The binder covered a patch of a SUKH-3 domain-containing protein from Comamonas where loops and short strands presented histidines, acidic side chains and exposed hydrophobic groups. The binder, a 74-residue miniprotein, lay against this surface with its second and third helices. All structures and effects on binding described here were computed, and none was measured in a laboratory.

Target sequence: MLNFESPVVLELLIAQGWTPERETAIPAIVRSSLDTQPRLASHPAVAALQNLAGLHIGQVGSGRECATSDIEFDWLEDHFTGEDPDDTLIAWEQRLNTRLIPLAEVHHAHSQLLMAHDGRCFSWSFVGISFEGENIQQALEHLLLGIRSRPMLEPGQSATTLYGLKYKAGDPEIYRY

Starting binder sequence: MLTREERIEIIDELLKILKEAKEKVDNEKVKKTISAMIDDLEELKNSDDDELYREFLTAALQAIEELMKMGIID

In silico complex, binder last:
Amino acid sequence: MLNFESPVVLELLIAQGWTPERETAIPAIVRSSLDTQPRLASHPAVAALQNLAGLHIGQVGSGRECATSDIEFDWLEDHFTGEDPDDTLIAWEQRLNTRLIPLAEVHHAHSQLLMAHDGRCFSWSFVGISFEGENIQQALEHLLLGIRSRPMLEPGQSATTLYGLKYKAGDPEIYRY
Amino acid sequence: MLTREERIEIIDELLKILKEAKEKVDNEKVKKTISAMIDDLEELKNSDDDELYREFLTAALQAIEELMKMGIID
């Protein structure tokens, strides 16, 4: 069971036939992987995907601080089976000390929305990672309203770029993990 | 401010770079991301939306910079 209080999130989900009790089947190949990996099976992303997978909400357009995003929830099966591992994602999992499980493709599939074990959400692609919210409720609202995510620095990195803007270590926008 | 023709010329230059990079990339996730950016840039050629132009152009430039770091393109 998953709940949202944000009007924009609720309106778009309900338009797709969503209810808080929605529960979709776990794909067979994912279920096989979960049966052998108890820590992955208990990851909150699994319950979130059972509730949200198959839904496509929002659109790219003008937003509050930046462009809004569409969000297409889907089981990204390769992540669950361990096929095609990504060293950049693995490095972020190590830095954050969590498995980062994709929930969705976002912003015309430019990025993936990832969830940590504690519910924190991030946007990630081969270009980089940014913090979207403390939980899925905040992350979805920010993506749908066009509220900027927060840039993240690798250990020892002095600067990064996000949305064409440069950020330096110490800037208040930087997400500290 | 760039004219519409100047914007299209820039978009076409970025499209050429991204299409060539896509042919060289082996990682399917990276290839899919490049394809999404190509589709957005193609659609931008028919748009007057300044904010989306800056958004998708910025995304494409950041991707090209990263592809250069990865050694995929010069």
């Amino acid at each position: 069971m998953l709940n949202f209080e944000s009007p924009v999130v609720l309106e778009l989900l309900i338009a797709q036939g969503w209810t808080p009790e929605r529960e979709t089947a776990i794909p067979a190949i994912v279920r096989s992987s979960l049966d052998t990996q108890p820590r992955l099976a208990s990851h909150p992303a699994v319950a979130a995907l059972q509730n949200l997978a198959g839904l496509h909400i929002g659109q790219v357009g003008s937003g509050r601080e930046c462009a809004t995003s569409d969000i297409e929830f889907d089981w990204l099966e390769d992540h669950f089976t361990g096929e095609d591992p990504d060293d950049t994602l693995i490095a972020w999992e190590q830095r954050l000390n969590t498995r980062l499980i994709p929930l969705a493709e976002v912003h015309h599939a430019h990025s993936q929305l990832l969830m940590a074990h504690d519910g924190r959400c991030f946007s990630w692609s081969f270009v980089g990672i940014s913090f979207e919210g403390e939980n899925i409720q905040q992350a979805l609202e920010h993506l749908l309203l066009g509220i900027r995510s927060r840039p993240m620095l690798e250990p020892g990195q002095s600067a990064t770029t996000l949305y064409g803007l440069k950020y330096k270590a110490g800037d208040p926008e930087i997400y500290r993990y | 401010m760039l004219t519409r023709e100047e914007r299209i010329e820039i978009i076409d230059e970025l499209l050429k770079i991204l299409k060539e990079a896509k042919e060289k990339v082996d990682n399917e996730k990276v290839k899919k991301t490049i394809s999404a950016m190509i589709d957005d840039l193609e659609e931008l050629k028919n748009s007057d939306d300044d904010e989306l132009y800056r958004e998708f152009l910025t995304a494409a430039l950041q991707a090209i910079e990263e592809l250069m770091k990865m050694g995929i393109i010069d």

Each variant was compared with the reference, meaning the best design up to that point, initially the starting binder. All swaps were in the binder.

Asp40Glu, in helix 2, sharply decreased predicted affinity. Asp40 had hydrogen-bonded to target His108 and His110, and the variant could not be placed with confidence. Since the charge was unchanged, the extra methylene probably carried the carboxylate out of position.

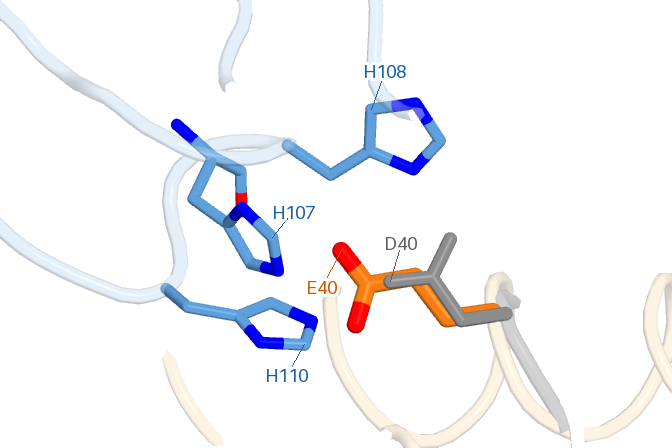
Asp40Glu overlaid on the reference pose near target His107, His108 and His110, with the old side chain gray, the new one orange and target residues blue. Only one of the repeated predictions is pictured each time, with dashes for its possible hydrogen bonds; only those that persist from model to model count as bonds in the text.

Ala63Lys, in helix 3, decreased predicted affinity. Alanine had rested on target Phe126; lysine kept that contact, reached Val127 and hydrogen-bonded to His110. Contacts shifted elsewhere, with gains but also losses at target Ala109, Ser62 and His107, suggesting that the long side chain disturbed the fit.

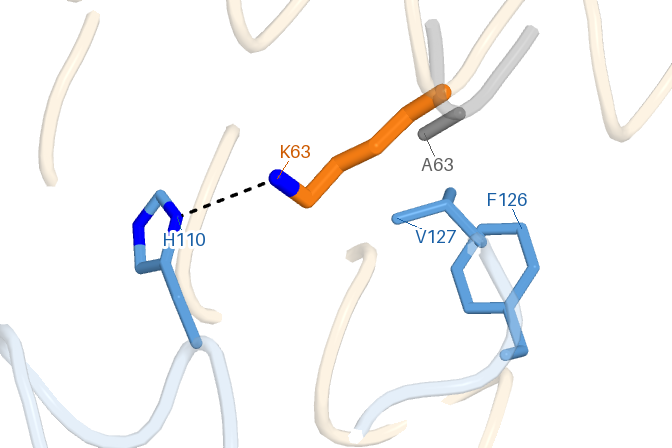
Ala63Lys with target His110, Phe126 and Val127.

Leu52Ile with Ala63Ser, both in helix 3, produced a large decrease in predicted affinity. Ile52 retained leucine's contact with target Val60 and added Gly61, while Ser63 still touched Phe126. Binder Lys29, however, lost its hydrogen bond to the target Asp84 backbone, and binder Glu55 traded packing on His107 for a bond to the Ala67 backbone. Neither swap could be blamed individually.

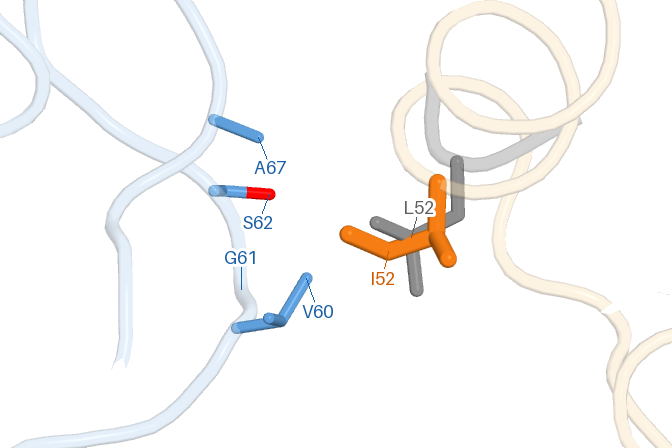
Leu52Ile with target Val60, Gly61, Ser62 and Ala67.

Predicted affinity decreased with Glu51Asp in helix 3. Glutamate had packed against and hydrogen-bonded to target Ser62, which aspartate only grazed, and binder Glu55 lost contact with target His107. The shorter side chain apparently lacked the reach for this loop.

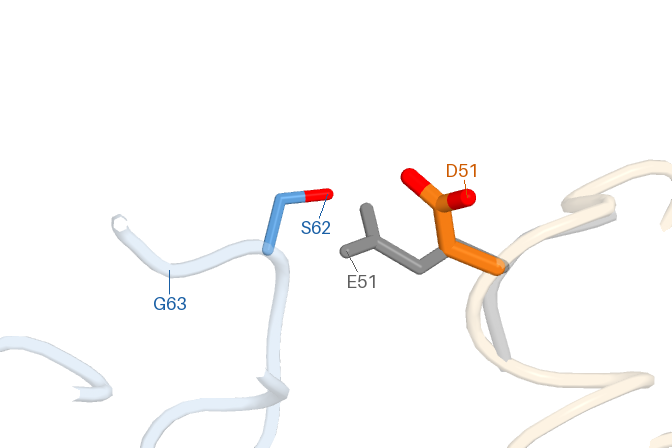
Glu51Asp with target Ser62 and Gly63.

Phe56Ile, also in helix 3, decreased predicted affinity steeply. The phenyl ring had lain against target Val60 and His110, whereas isoleucine made no lasting contact with the target. Hydrophobicity alone seemed insufficient without the length and flat face of a ring.

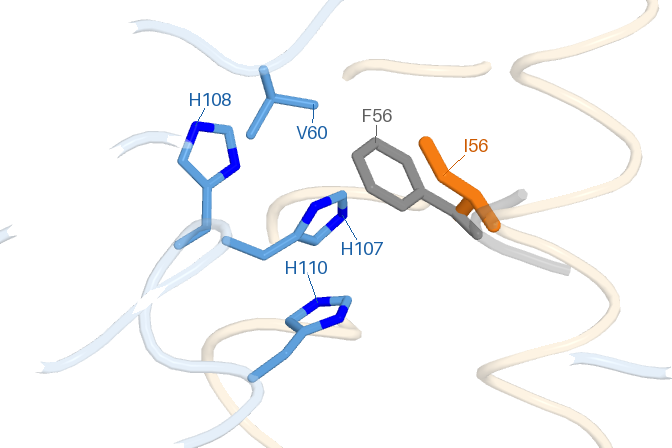
Phe56Ile with target Val60, His107, His108 and His110.

Glu66Asp, late in helix 3, caused a large decrease in predicted affinity. Glutamate had packed on target Phe126 and Val127, and the variant had no reliable binding position. Shortening may have removed useful packing and drawn the charge closer to these nonpolar groups.

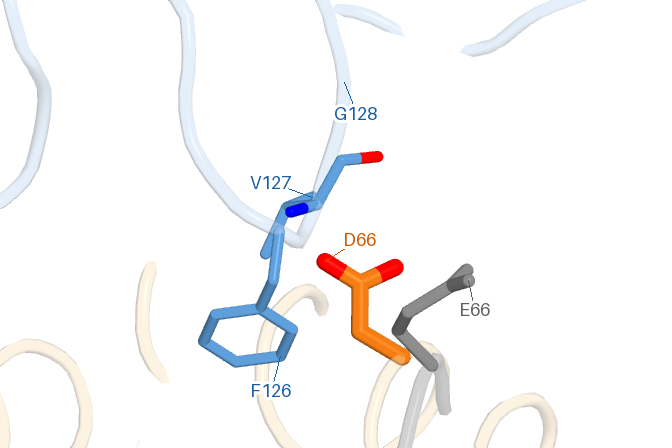
Glu66Asp overlaid on the reference pose near target Phe126, Val127 and Gly128.

Combining Lys32Met in helix 2 with Glu66Met greatly decreased predicted affinity. The binder adopted a different pose, in which Met32 offered nothing in place of lysine's salt bridge to target Glu105, and Met66 touched Gly164 instead of Phe126 and Val127. Either removal of charge could have contributed.

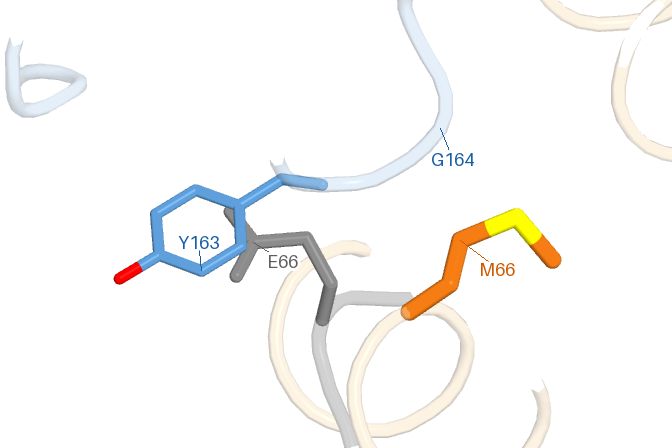
Glu66Met near target Tyr163 and Gly164, with the old binder overlaid on the new pose.

With Leu67Val in helix 3, predicted affinity decreased sharply. Leucine had packed on target Phe126, and the variant's placement was uncertain. Valine is shorter, branches close to the backbone and is less suited to helices, any of which might have weakened this contact.

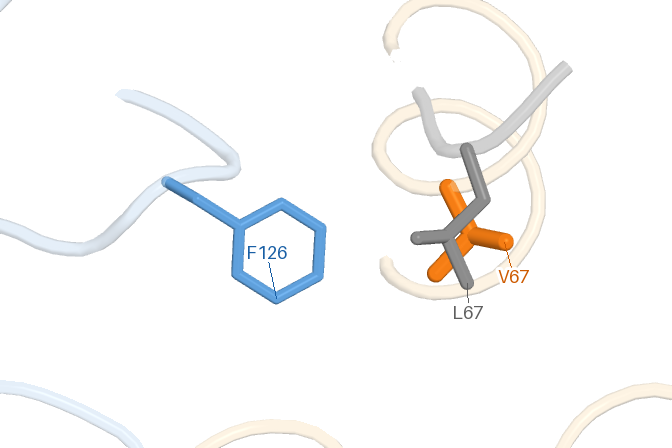
Leu67Val overlaid on the reference pose near target Phe126.

Leu52Met with Leu67Ile likewise gave a large decrease in predicted affinity. The leucines had contacted target Val60 and Phe126, respectively, and no dependable pose remained. Both replacements were hydrophobic and close to leucine in size, so shape probably mattered at one or both sites.

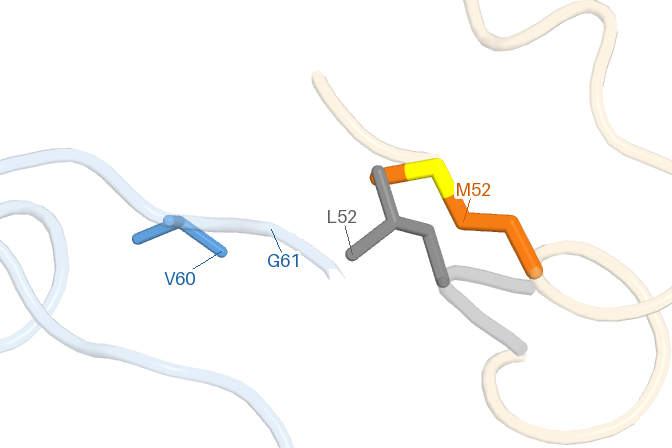
Leu52Met overlaid on the reference pose near target Val60 and Gly61.

Glu55Arg, in helix 3, strongly decreased predicted affinity. Arginine preserved glutamate's packing on target Ala67 and His107 and even added a hydrogen bond to His107. The contacts therefore did not explain the result, although the reversed charge or greater bulk may have been unfavorable.

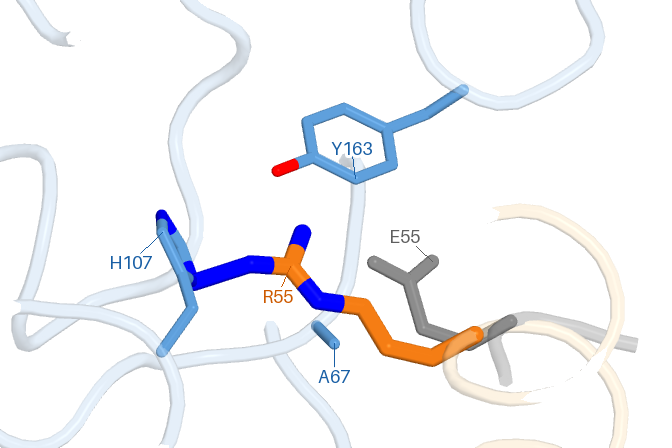
Glu55Arg with target Ala67, His107 and Tyr163.

Asn27Arg, in the loop before helix 2, left predicted affinity essentially unchanged. Asparagine had only brushed target Asp86, and arginine formed a salt bridge with it, but binder Lys29 lost its bond to the target Asp84 backbone. Gain and loss may have cancelled, and the swap was not retained.

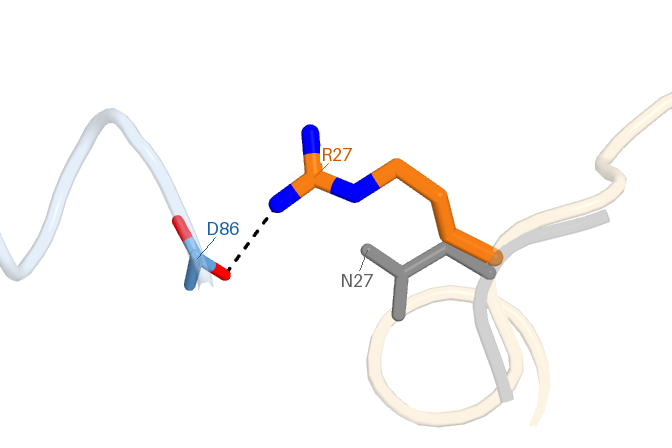
Asn27Arg with target Asp86.

Lys29Arg, in helix 2, increased predicted affinity. Arginine kept lysine's hydrogen bond to the target Asp84 backbone, added salt bridges to Asp78 and Asp86, and both packed on and hydrogen-bonded to His79. Its broad guanidinium group can engage several partners at once, which plausibly suited this acidic patch. This variant became the reference.

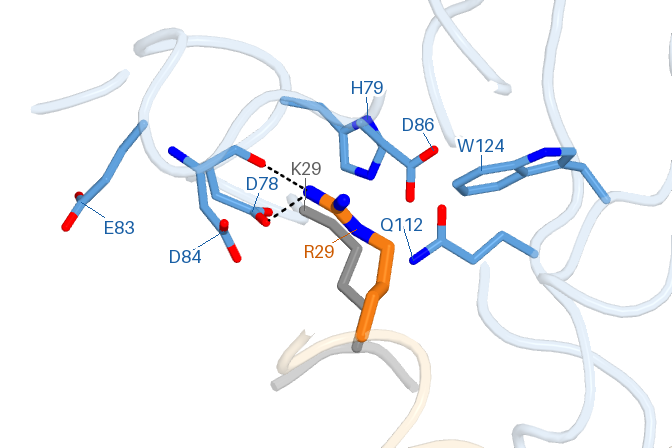
Lys29Arg with target Asp78, His79, Glu83, Asp84, Asp86, Gln112 and Trp124.

Glu66Phe decreased predicted affinity by a wide margin. Glutamate's packing on target Phe126 and Val127 gave way to a complex with no well-defined pose. Together with the aspartate and methionine variants, this suggested that the site favored both glutamate's length and its polar tip, despite the hydrophobic neighbors.

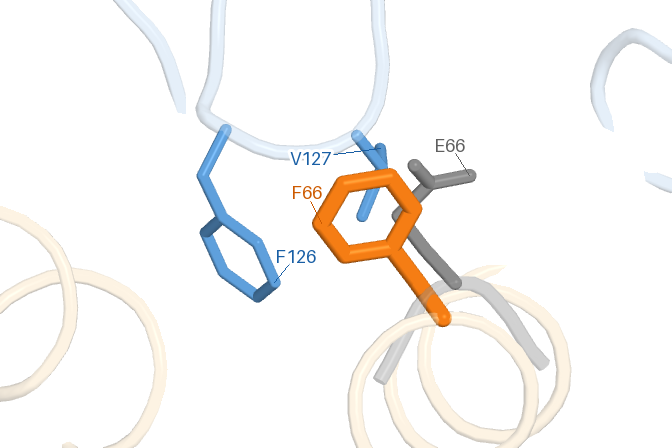
Glu66Phe with target Phe126 and Val127.

A large decrease in predicted affinity followed Leu52Phe with Ala63Pro. The original residues had touched target Val60 and Phe126, respectively, and the variant could not be positioned reliably. Proline may have distorted helix 3, or phenylalanine may have crowded Val60; their effects were not separated.

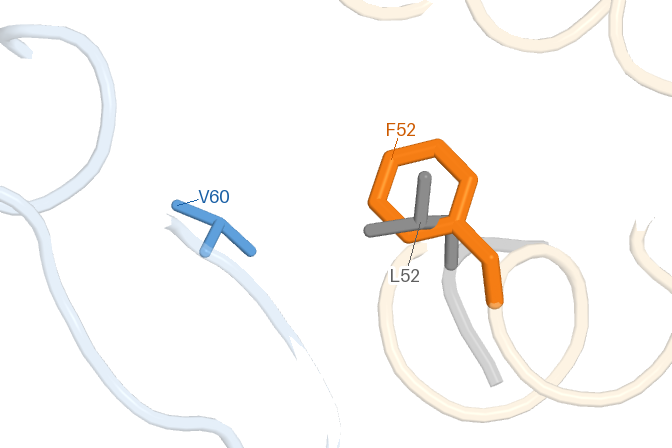
Leu52Phe overlaid on the reference pose near target Val60.

Lys32Ala decreased predicted affinity. The salt bridge to target Glu105 disappeared, alanine found no stable partner, and binder Arg29 lost its bridge to target Asp78. Like methionine earlier, alanine could not pair with the carboxylate, supporting a role for positive charge here.

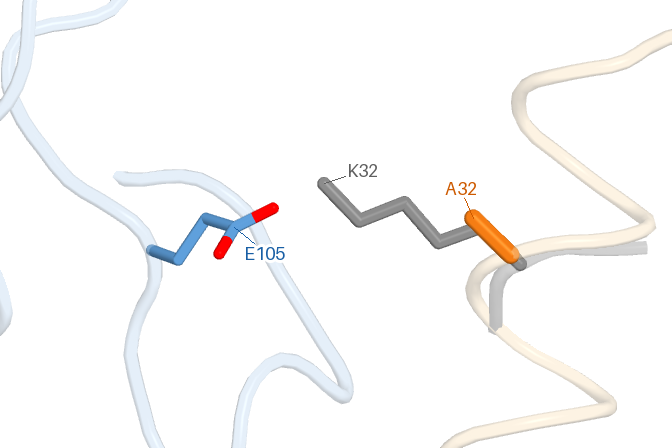
Lys32Ala with target Glu105.

Predicted affinity increased with Glu51Arg. In the reference, glutamate merely packed on target Ser62, whereas arginine hydrogen-bonded to the backbone of Gly63 and Arg64 and packed on Glu65. Helix 2 gained contacts along target His108 to His110, although binder Asp40 let go of His108 and binder Arg29 of Asp78. Given the aspartate result, a long side chain able to donate hydrogen bonds seemed to suit this loop. The new reference carried both Arg29 and Arg51.

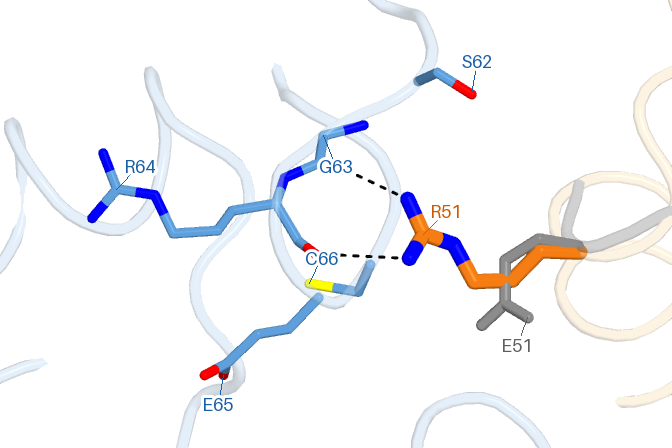
Glu51Arg near target Ser62, Gly63, Arg64, Glu65 and Cys66, with the old binder overlaid on the new pose.

Asn46Lys, in helix 2, made no appreciable difference to predicted affinity. Neither side chain held any contact with the target, so the added charge presumably had no partner. The reference kept Asn46.

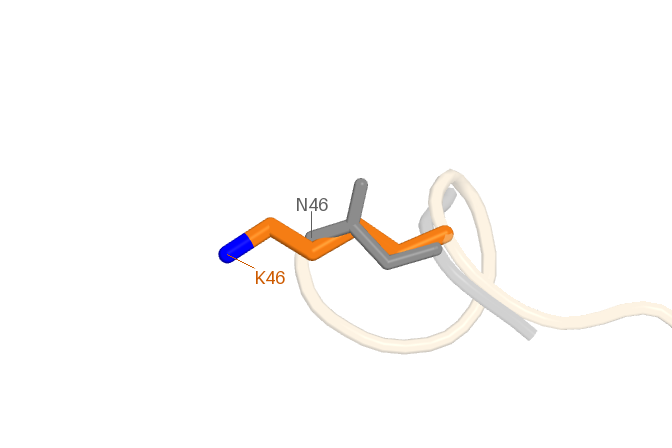
Asn46Lys, with no target residue near enough to be drawn.

Phe56Tyr with Gln62Lys, both in helix 3, increased predicted affinity. In this reference, Phe56 had packed on target Ala67 and His107; tyrosine packed on His107 and His110 and hydrogen-bonded to His107, an option its hydroxyl plausibly provided. Lys62 preserved glutamine's packing and backbone hydrogen bond at target Thr161 and also reached Val127. Binder Arg29 regained its bridge to target Asp78, and a hydrogen bond to target His110 passed from binder Thr33 to Ala36. Both swaps were kept, though their separate contributions remained unknown.

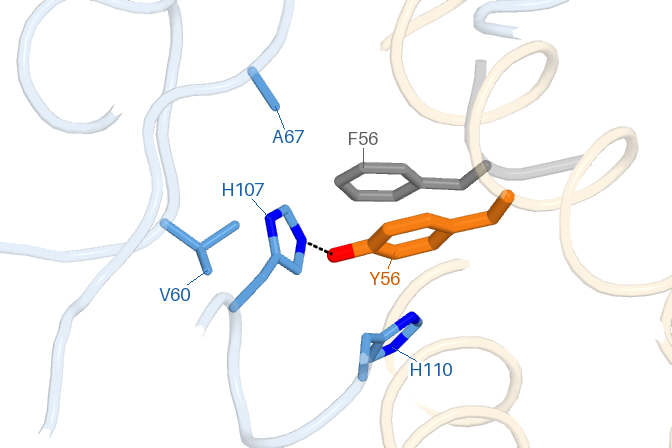
Phe56Tyr with target Val60, Ala67, His107 and His110.

The best design overall carried Lys29Arg, Glu51Arg, Phe56Tyr and Gln62Lys. Its predicted affinity was far higher than that of the starting binder, and its interface was modelled with confidence.

Final binder sequence: MLTREERIEIIDELLKILKEAKEKVDNERVKKTISAMIDDLEELKNSDDDRLYREYLTAALKAIEELMKMGIID

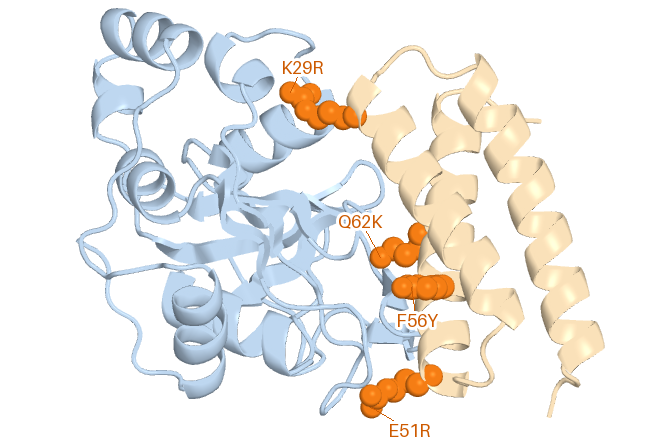
The whole final complex, with the target pale blue, the binder pale orange and side chains that differ from the start shown as orange spheres.

Against this target, the predictions favored positive side chains facing the acidic residues: arginine at binder position 29 for Asp78 and the Asp84 loop, and lysine at 32 for Glu105. The target's histidines were best served by a short carboxylate at binder position 40 and an aromatic ring at 56, with tyrosine favored in combination with Lys62. The target loop from Gly63 to Ala67 suited a long hydrogen-bond donor at binder position 51, alongside Glu55. Target Phe126 was enclosed by binder Val30, Thr33, Ile34, Ala63, Glu66 and Leu67, and no variant altering the last three was favorable.

The predictions argued against shortening binder residues 51, 66 or 67, lengthening 40, placing lysine at 63, removing the ring at 56 or the charge at 32, and reversing the charge at 55. Leucine remained the safest choice at 52, although it was only replaced in paired swaps. Added positive charge was favored where it reached suitable partners while most neighboring contacts survived, and a new hydrogen bond or salt bridge alone did not ensure higher predicted affinity.